The target is the HTH LytTR-type domain-containing protein from Ligilactobacillus saerimneri.

Target sequence: MHVSFEPDTNLGPGEISIAVRAAEQTPAITALIHDIHRLVGKSRTVLPVRTNDRVLMLKYQNIILIEVNREVLTITTTDQTITTRGHLHQIVQELGPTFVQVSRYAILNLDHLQALEAGFSGAMVARLSANHRTTVSRRYLKQLEQRLGI

Starting nanobody, numbered sequentially along the chain: QVQLQESGGGLVQAGGSLRLSCAASEHIPRNWDAGWFRQAPGKEREFVAAIEVIDGDTYYADSVKGRFTISRDNAKRTQYLQMSSLKPEDTAVYYCAAKAIVTVNGQQEVYTYWGQGTQVTVSS

Here is the predicted structure of the unmutated complex.
């Protein structure tokens, strides 16, 4: 792998452009591009969540699990559970690199993942901090395993 | 308390078809995986088929692939096993099973529920 700096006077101050050059776009290259996007955007350590008449600032390290039912998000933290309206695909963009979607209905924080327990079909249940659990559907299992190095 | 009820077993001729049903109690929370197992006389219980509740993906034992189809109606909390091209070797008690996440005293646990079983007899 070769990495270099190339000046570009058409870019503004603090602006960068990253191009990945490879013979073909393999799954490994796609994953690399995804990780680059997450690194560039991840200076944040809190998730702002609008509820009722306030905005809660939730530290990423305290977020265990985010689940959706229709358009209601349930955010489980180490000390409370918060509900708000929203969509899983939008909130995933507001999260840091330790967060992984594990089903159509759930995003977990890898820092809180303790175990995976198998079902009949090859789906899993993730055991999380404070004895919380969420289903890892078979369609999402490969990407979770890749993040875990298993 | 009975949480899963099978129905649809019986006597059928080889080459015939039979459909098993299993209704889950509304008391089974967060059922995330559903399956069918069978036990022939003198043998250990063996896996037949499973369906993931969320996405509907299916998995089958090699001995039944292409002949059996598992399905689920999530609104009715009911899973089905459509059995076709039945063989005398398929004779067994068939059990439905469900995996659920249950909250007990604020603690979440994985439980496996089993039905009472329904007899399927395939005569030659």
């Amino acid at each position: 792998m070769h990495v270099s700096f190339e000046p570009d006077t058409n870019l503004g101050p603090g602006e960068i452009s990253i191009a990945v050059r490879a013979a073909e776009q393999t799954p490994a290259i796609t994953a690399l591009i995804h990780d680059i996007h997450r690194l560039v955007g991840k200076s944040r350590t809190v998730l702002p969540v609008r509820t009722n008449d306030r905005v809660l600032m939730l530290k990423y390290q305290n977020i265990i699990l985010i689940e959706v039912n229709r358009e209601v998000l349930t955010i489980t933290t180490t000390d409370q559970t918060i509900t708000t309206r929203g969509h899983l695909h939008q909130i995933v963009q507001e999260l840091g690199p330790t967060f992984v979607q594990v089903s159509r209905y759930a995003i977990l924080n890898l820092d809180h993942l303790q175990a995976l327990e198998a079902g009949f079909s090859g789906a899993m249940v993730a055991r999380l901090s404070a004895n919380h659990r969420t289903t890892v559907s078979r369609r999402y299992l490969k990407q979770l395993e890749q993040r875990l190095g298993i | 308390q009975v949480q899963l009820q099978e129905s649809g077993g019986g006597l059928v001729q080889a080459g015939g078809s039979l459909r098993l049903s299993c209704a889950a109690s509304e008391h089974i929370p967060r059922n995330w995986d559903a399956g069918w197992f069978r036990q022939a006389p003198g043998k250990e219980r063996e896996f037949v088929a499973a369906i993931e509740v969320i996405d509907g993906d299916t998995y089958y034992a090699d001995s039944v692939k292409g002949r059996f189809t598992i399905s689920r109606d999530n609104a009715k909390r009911t899973q089905y096993l459509q059995m076709s091209s039945l063989k005398p070797e398929d004779t067994a008690v068939y059990y439905c099973a469900a995996k659920a996440i249950v909250t007990v005293n604020g603690q979440q646990e994985v439980y496996t529920y089993w039905g009472q079983g329904t007899q399927v007899t395939v005569s030659s």

All structures and outcomes here are computed predictions, not measurements.

## D33S

Q: The binder's D33, in CDR1, lies against the target's G119–S121 loop, hydrogen bonding to S121 and to the backbone of F120 and S121. Is D33S predicted to make a better binder?

A: No, a far worse one, and the starting design remains the current lead. The variant has no reliable modelled pose. Serine is shorter and uncharged, so it probably cannot replace the carboxylate that anchors this loop.

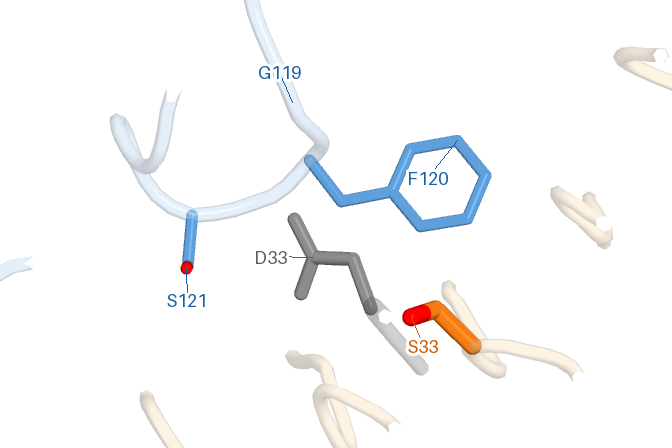
D33S beside target G119, F120 and S121, with the old side chain gray, the new one orange and target residues blue. These views use one predicted model apiece and draw its polar contacts as dashes; the text counts only contacts that most of the models share.

## N31M and T103E

Q: Neither N31 in the binder's CDR1 nor T103 in CDR3 touches the target consistently. Is complex formation predicted to be favoured or disfavoured by N31M with T103E?

A: Strongly favoured, and both edits enter the current lead. Neither new residue makes steady contact, but binder I101 now packs against target T134, and binder Q108 against R133. The effect may be indirect, through loop shape, and cannot be assigned to either edit alone.

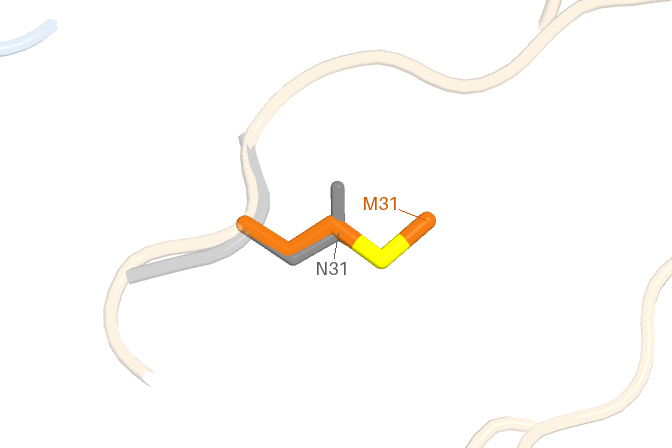
N31M, with no target residue near enough to draw.

## T112I

Q: Binder T112, in CDR3, only grazes target F120. Does T112I weaken or strengthen the predicted grip?

A: It weakens it greatly, so T112 stays. Isoleucine also just brushes F120. Binder K99 gains a hydrogen bond to the backbone of target A118, while I101 loses T134. These small shifts do not explain so large a drop.

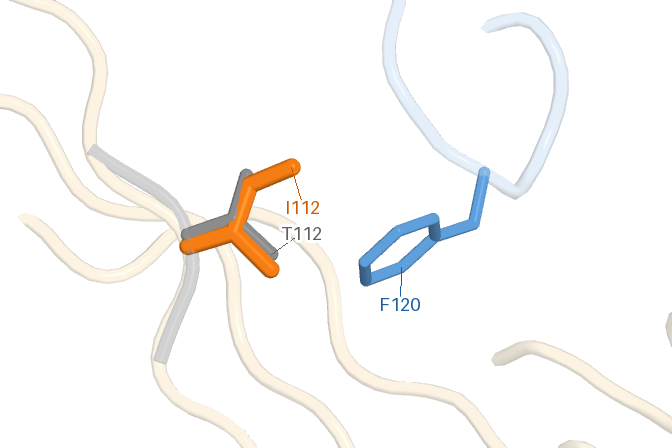
T112I beside target F120.

## I101W

Q: Binder I101, in CDR3, packs against target V125, R133 and T134. Does I101W lose or gain predicted affinity relative to the current lead?

A: It loses a great deal and is dropped. Tryptophan keeps V125 and R133 but not T134. In CDR1, R30 loses its hydrogen bond to the target's R133 backbone, and W32 loses A123 and M124. The bulky ring probably crowds the neighbouring loop.

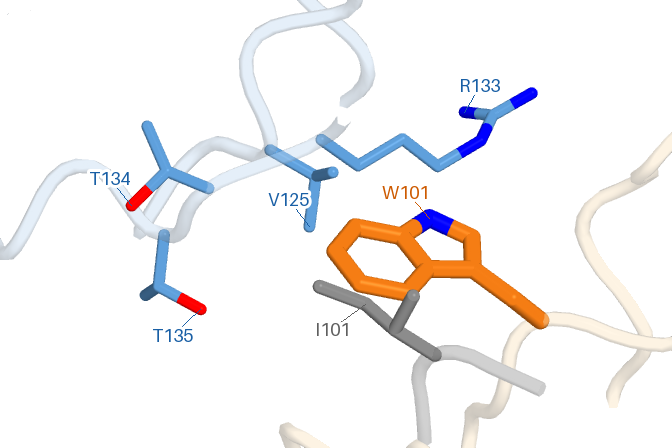
I101W beside target V125, R133, T134 and T135.

## V110P

Q: Binder V110, in CDR3, rests on target V125. How does V110P affect predicted recognition?

A: Recognition suffers, and valine stays. Proline leaves V125 and only skims target E117 and R133, while binder I101 loses T134. Its rigid ring may bend CDR3 away from a useful hydrophobic contact.

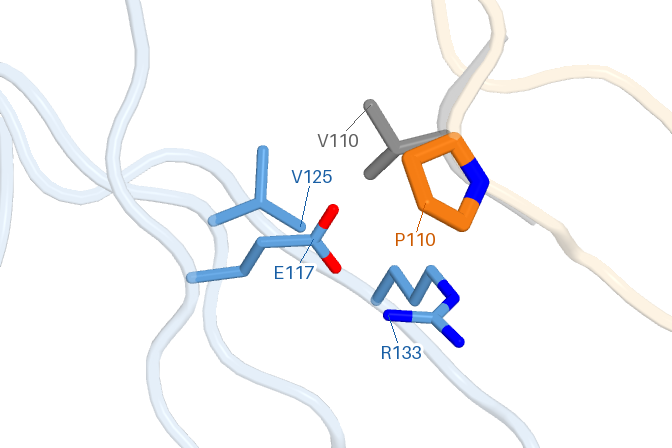
V110P beside target E117, V125 and R133.

## A50S and A97W

Q: Binder A50 in CDR2 touches target F120 and S121, and A97 in CDR3 touches F120. Is predicted binding preserved, improved or reduced by A50S with A97W?

A: Sharply reduced, and neither is kept. S50 hydrogen bonds to S121 and W97 packs against F120, but binder D33 loses its bonds to that loop's backbone. Tryptophan may displace the loop, though the edits are not tested separately.

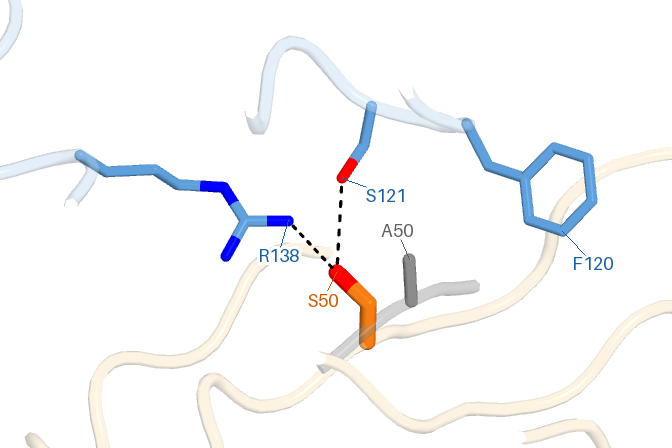
A50S beside target F120, S121 and R138.

## T58E

Q: The backbone of binder T58, in CDR2, hydrogen bonds to target R138. Does T58E make a better binder in the prediction?

A: No, it is about the same, and the current lead is unchanged. Glutamate makes no steady contact, which suggests that the backbone bond is dispensable and that merely placing an acid near R138 is not enough.

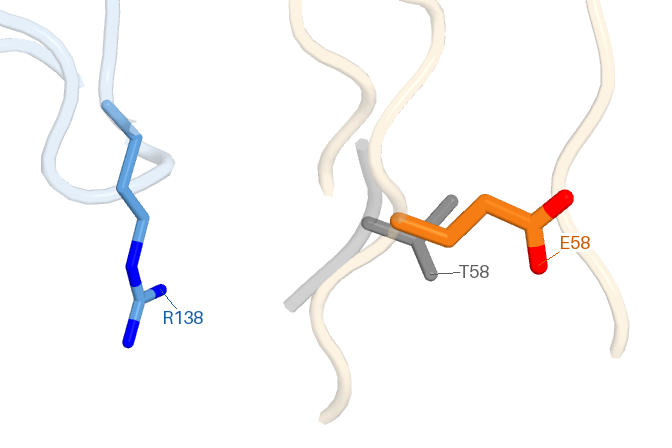
T58E beside target R138.

## Y59E

Q: Binder Y59, in CDR2, lies against target S121. Is modelled complex formation favoured or disfavoured by Y59E?

A: Favoured, and E59 joins the current lead. Glutamate keeps the S121 contact and forms a salt bridge with target R138, against which binder D57 now packs too. A flexible side chain able to make polar contacts probably suits this spot better than an aromatic ring.

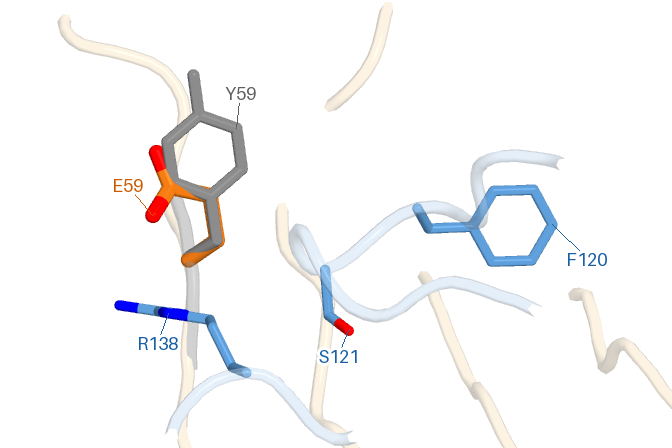
Y59E beside target F120, S121 and R138.

## D33Q and E109Y

Q: Binder D33 holds the target's G119–S121 loop, while E109 in CDR3 hardly reaches R133. Do D33Q and E109Y together weaken or strengthen the predicted grip?

A: They weaken it greatly and are discarded. Q33 still bonds to the loop's backbone but loses G119 and the S121 side chain, and binder D55 loses its salt bridge to R139. Y109 remains marginal. Glutamine's extra length and missing charge are plausible causes, but tyrosine may contribute.

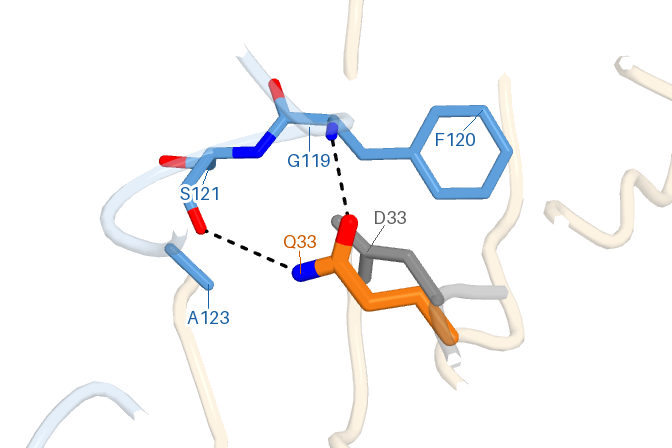
D33Q beside target G119, F120, S121 and A123.

## T58L and K99Y

Q: Binder T58 bonds through its backbone to target R138, and K99 in CDR3 packs against G119 and F120. Does the variant with T58L and K99Y lose or gain predicted affinity?

A: It loses heavily, and neither edit is kept. L58 makes no steady contact. Y99 keeps lysine's packing and bonds to the target's A118 backbone, but binder D33 trades its backbone bonds to F120 and S121 for a salt bridge with R138. Since T58E was tolerated, tyrosine is the likelier cause, though unproven.

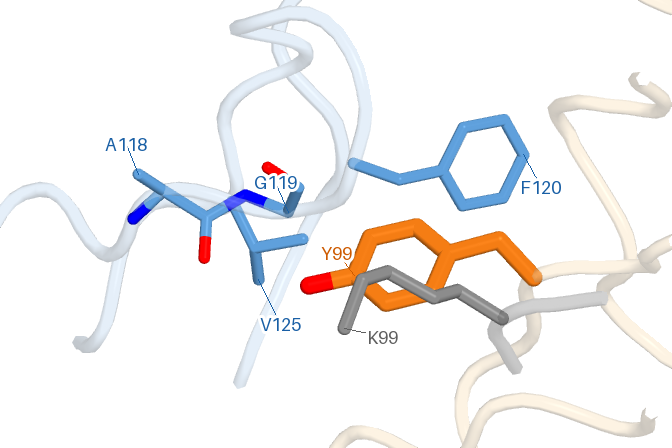
K99Y beside target A118, G119, F120 and V125.

## D55N and E109D

Q: Binder D55, in CDR2, forms salt bridges with target R104 and R139 and a hydrogen bond with S137, while E109 grazes R133. What do D55N and E109D do to predicted recognition?

A: Recognition suffers, so both are dropped. N55 still touches R139 but loses the salt bridges and the S137 bond. D109 gains a salt bridge with R133, which apparently cannot make up for neutralising an acid between arginines.

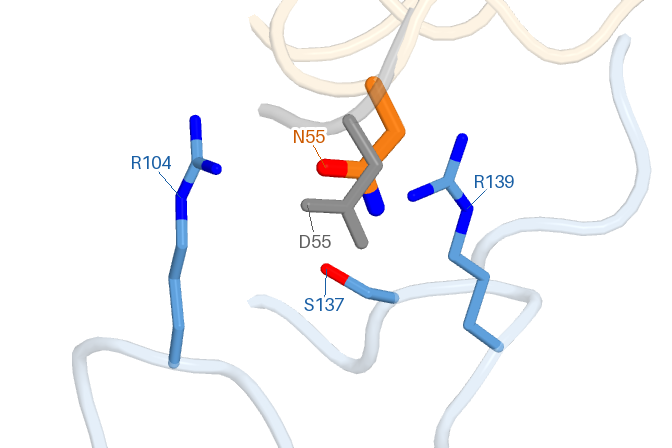
D55N beside target R104, S137 and R139.

## I51L and E59R

Q: In the binder's CDR2, I51 brushes target S121, while E59 touches S121 and pairs with R138. Is predicted binding preserved, improved or reduced by I51L with E59R?

A: Preserved, and the current lead stands. L51 stays peripheral. R59 loses the salt bridge but keeps S121 and hydrogen bonds to the target's F120 backbone. One polar contact may replace the other, so a negative charge seems optional here.

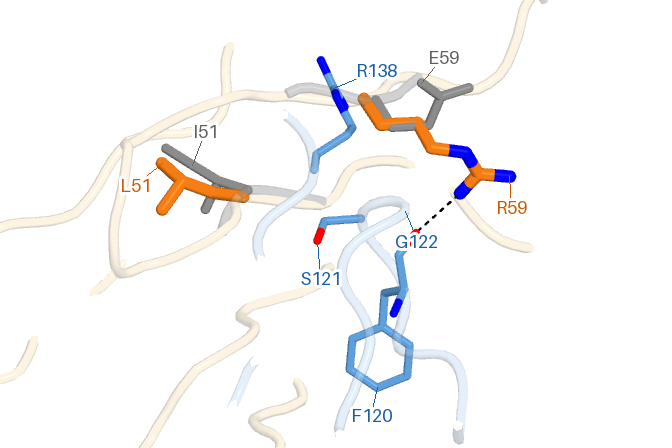
E59R and I51L beside target F120, S121, G122 and R138.

## W32Y

Q: Binder W32, in CDR1, spreads over target G119, A123, M124, V125 and T135. Is W32Y expected to make a better binder?

A: No, a worse one, so tryptophan stays. Tyrosine keeps only V125 and T135, and neighbouring D33 loses its packing against G119 and S121. The smaller ring probably covers too little of this largely nonpolar patch.

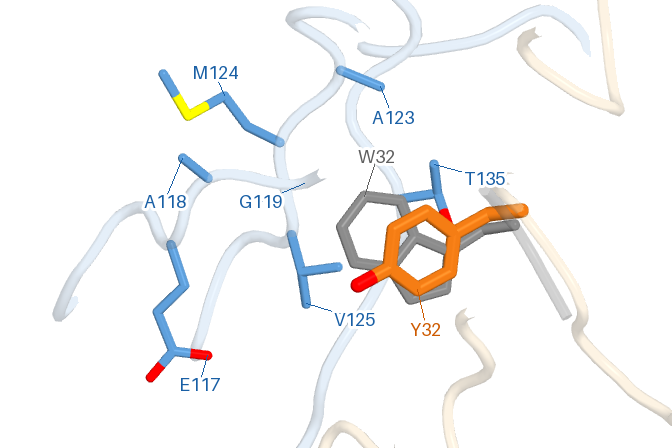
W32Y beside target E117, A118, G119, A123, M124, V125 and T135.

## D33L and D57N

Q: Binder D33 hydrogen bonds to target F120 and S121, while D57 in CDR2 touches R138 and forms a salt bridge with R139. Is predicted complex formation favoured or disfavoured by D33L with D57N?

A: Strongly disfavoured, and both are rejected. L33 packs against G119, F120 and A123, but its side chain cannot hydrogen bond. N57 keeps only R138, and binder I54 loses its backbone bond to R104. Either missing carboxylate could account for the drop.

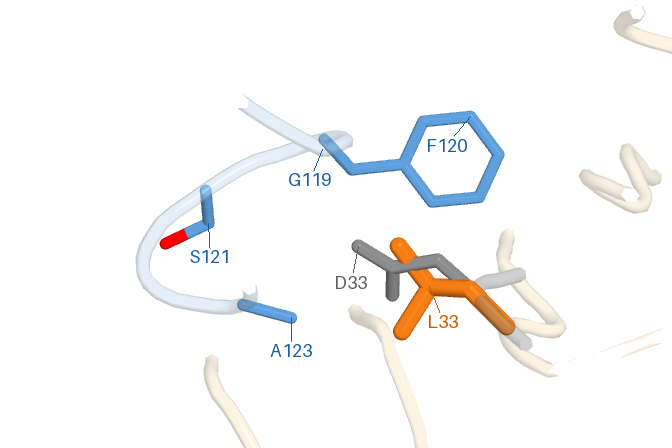
D33L beside target G119, F120, S121 and A123.

## A50V

Q: Binder A50 sits against target F120 and S121. Does A50V weaken or strengthen the modelled grip?

A: It weakens it, and alanine stays. Valine touches F120 and R138 but loses S121. Binder D33 and E52 gain salt bridges with R138, yet W32 loses G119, A123 and M124. The added bulk probably shifts the binder off its close fit.

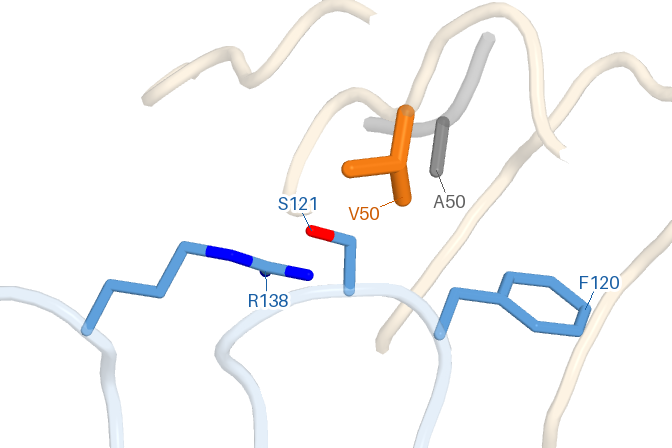
A50V beside target F120, S121 and R138.

## E59Y and Q108G

Q: Binder E59 touches target S121 and pairs with R138. Q108, in CDR3, packs against H132 and R133 and hydrogen bonds with N131 and R133. Does combining E59Y and Q108G lose or gain predicted affinity?

A: It loses a great deal, and neither edit is kept. Y59 lacks the salt bridge, and G108 retains only a backbone bond to R133. Undoing Y59E probably explains part of the loss, and removing glutamine's packing may add to it.

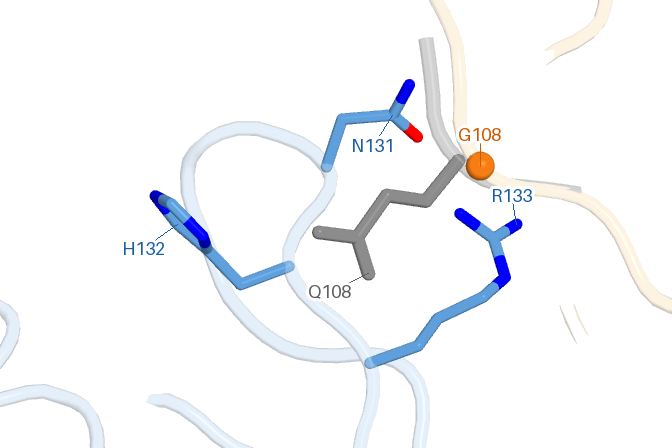
Q108G beside target N131, H132 and R133.

## Q108D

Q: Binder Q108 lies along the target's N131–R133 strand. How does Q108D affect predicted recognition?

A: Recognition suffers, so glutamine stays. Aspartate keeps similar packing and hydrogen bonds but forms no salt bridge with R133, and binder D55 loses its own with R139. The local contacts do not clearly explain the decline.

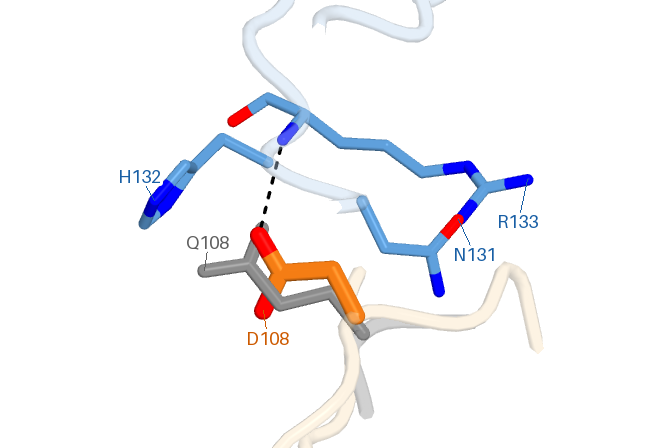
Q108D beside target N131, H132 and R133.

## Q108I

Q: Binder Q108 bonds to the target's R133 backbone and packs against H132 and R133. Is predicted binding preserved, improved or reduced by Q108I?

A: Reduced, and the current lead stands. Isoleucine's backbone still bonds to N131 and R133, but the H132 packing and the bond to the R133 backbone disappear. Binder Q107 and I101 also lose packing against N131 and T134, respectively. A branched, nonpolar side chain seems to fit this strand less well.

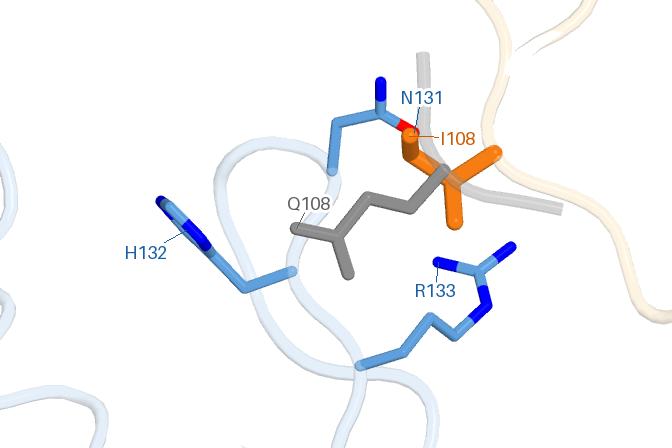
Q108I beside target N131, H132 and R133.

## The resulting design

The best design carries N31M, T103E and Y59E. It is predicted to bind far better than the start, with a confidently modelled interface.

Final sequence: QVQLQESGGGLVQAGGSLRLSCAASEHIPRMWDAGWFRQAPGKEREFVAAIEVIDGDTEYADSVKGRFTISRDNAKRTQYLQMSSLKPEDTAVYYCAAKAIVEVNGQQEVYTYWGQGTQVTVSS

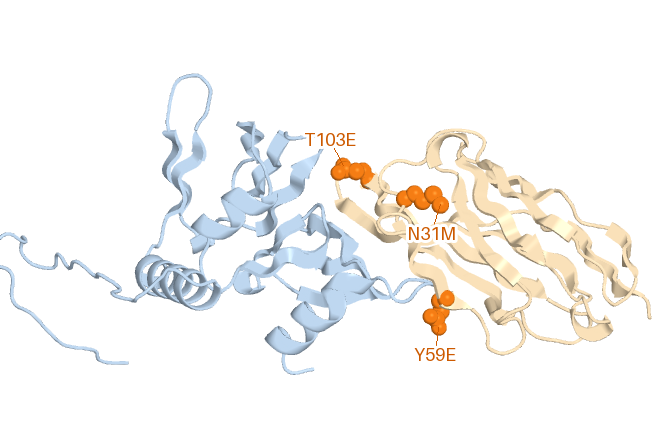
The whole final complex, with the target pale blue, the binder pale orange and side chains that differ from the start as orange spheres.

## What this target wants

At the target's G119–S121 loop, the predictions favour aspartate at binder position 33 and a small residue at 50, with A97 and K99 kept beside F120. Variants that disturb the bonds between D33 and this loop fare badly, even when they gain contacts elsewhere.

Around target V125, they favour a broad tryptophan at binder position 32 and compact hydrophobic residues at 101 and 110. Glutamine is the preferred residue at 108, along the N131–R133 strand.

Facing target R104, R138 and R139, the predictions favour keeping the binder's acidic D55 and D57, although each was changed only alongside another edit. Position 59 does better with glutamate than tyrosine and appears to accept arginine too. M31 and E103 are worth keeping as a pair, despite making no steady contact.

The changes to avoid are extra bulk at 50 or 101, and probably at 97 or 99, along with a smaller ring at 32, proline at 110, isoleucine at 112 and any of the tested replacements for D33.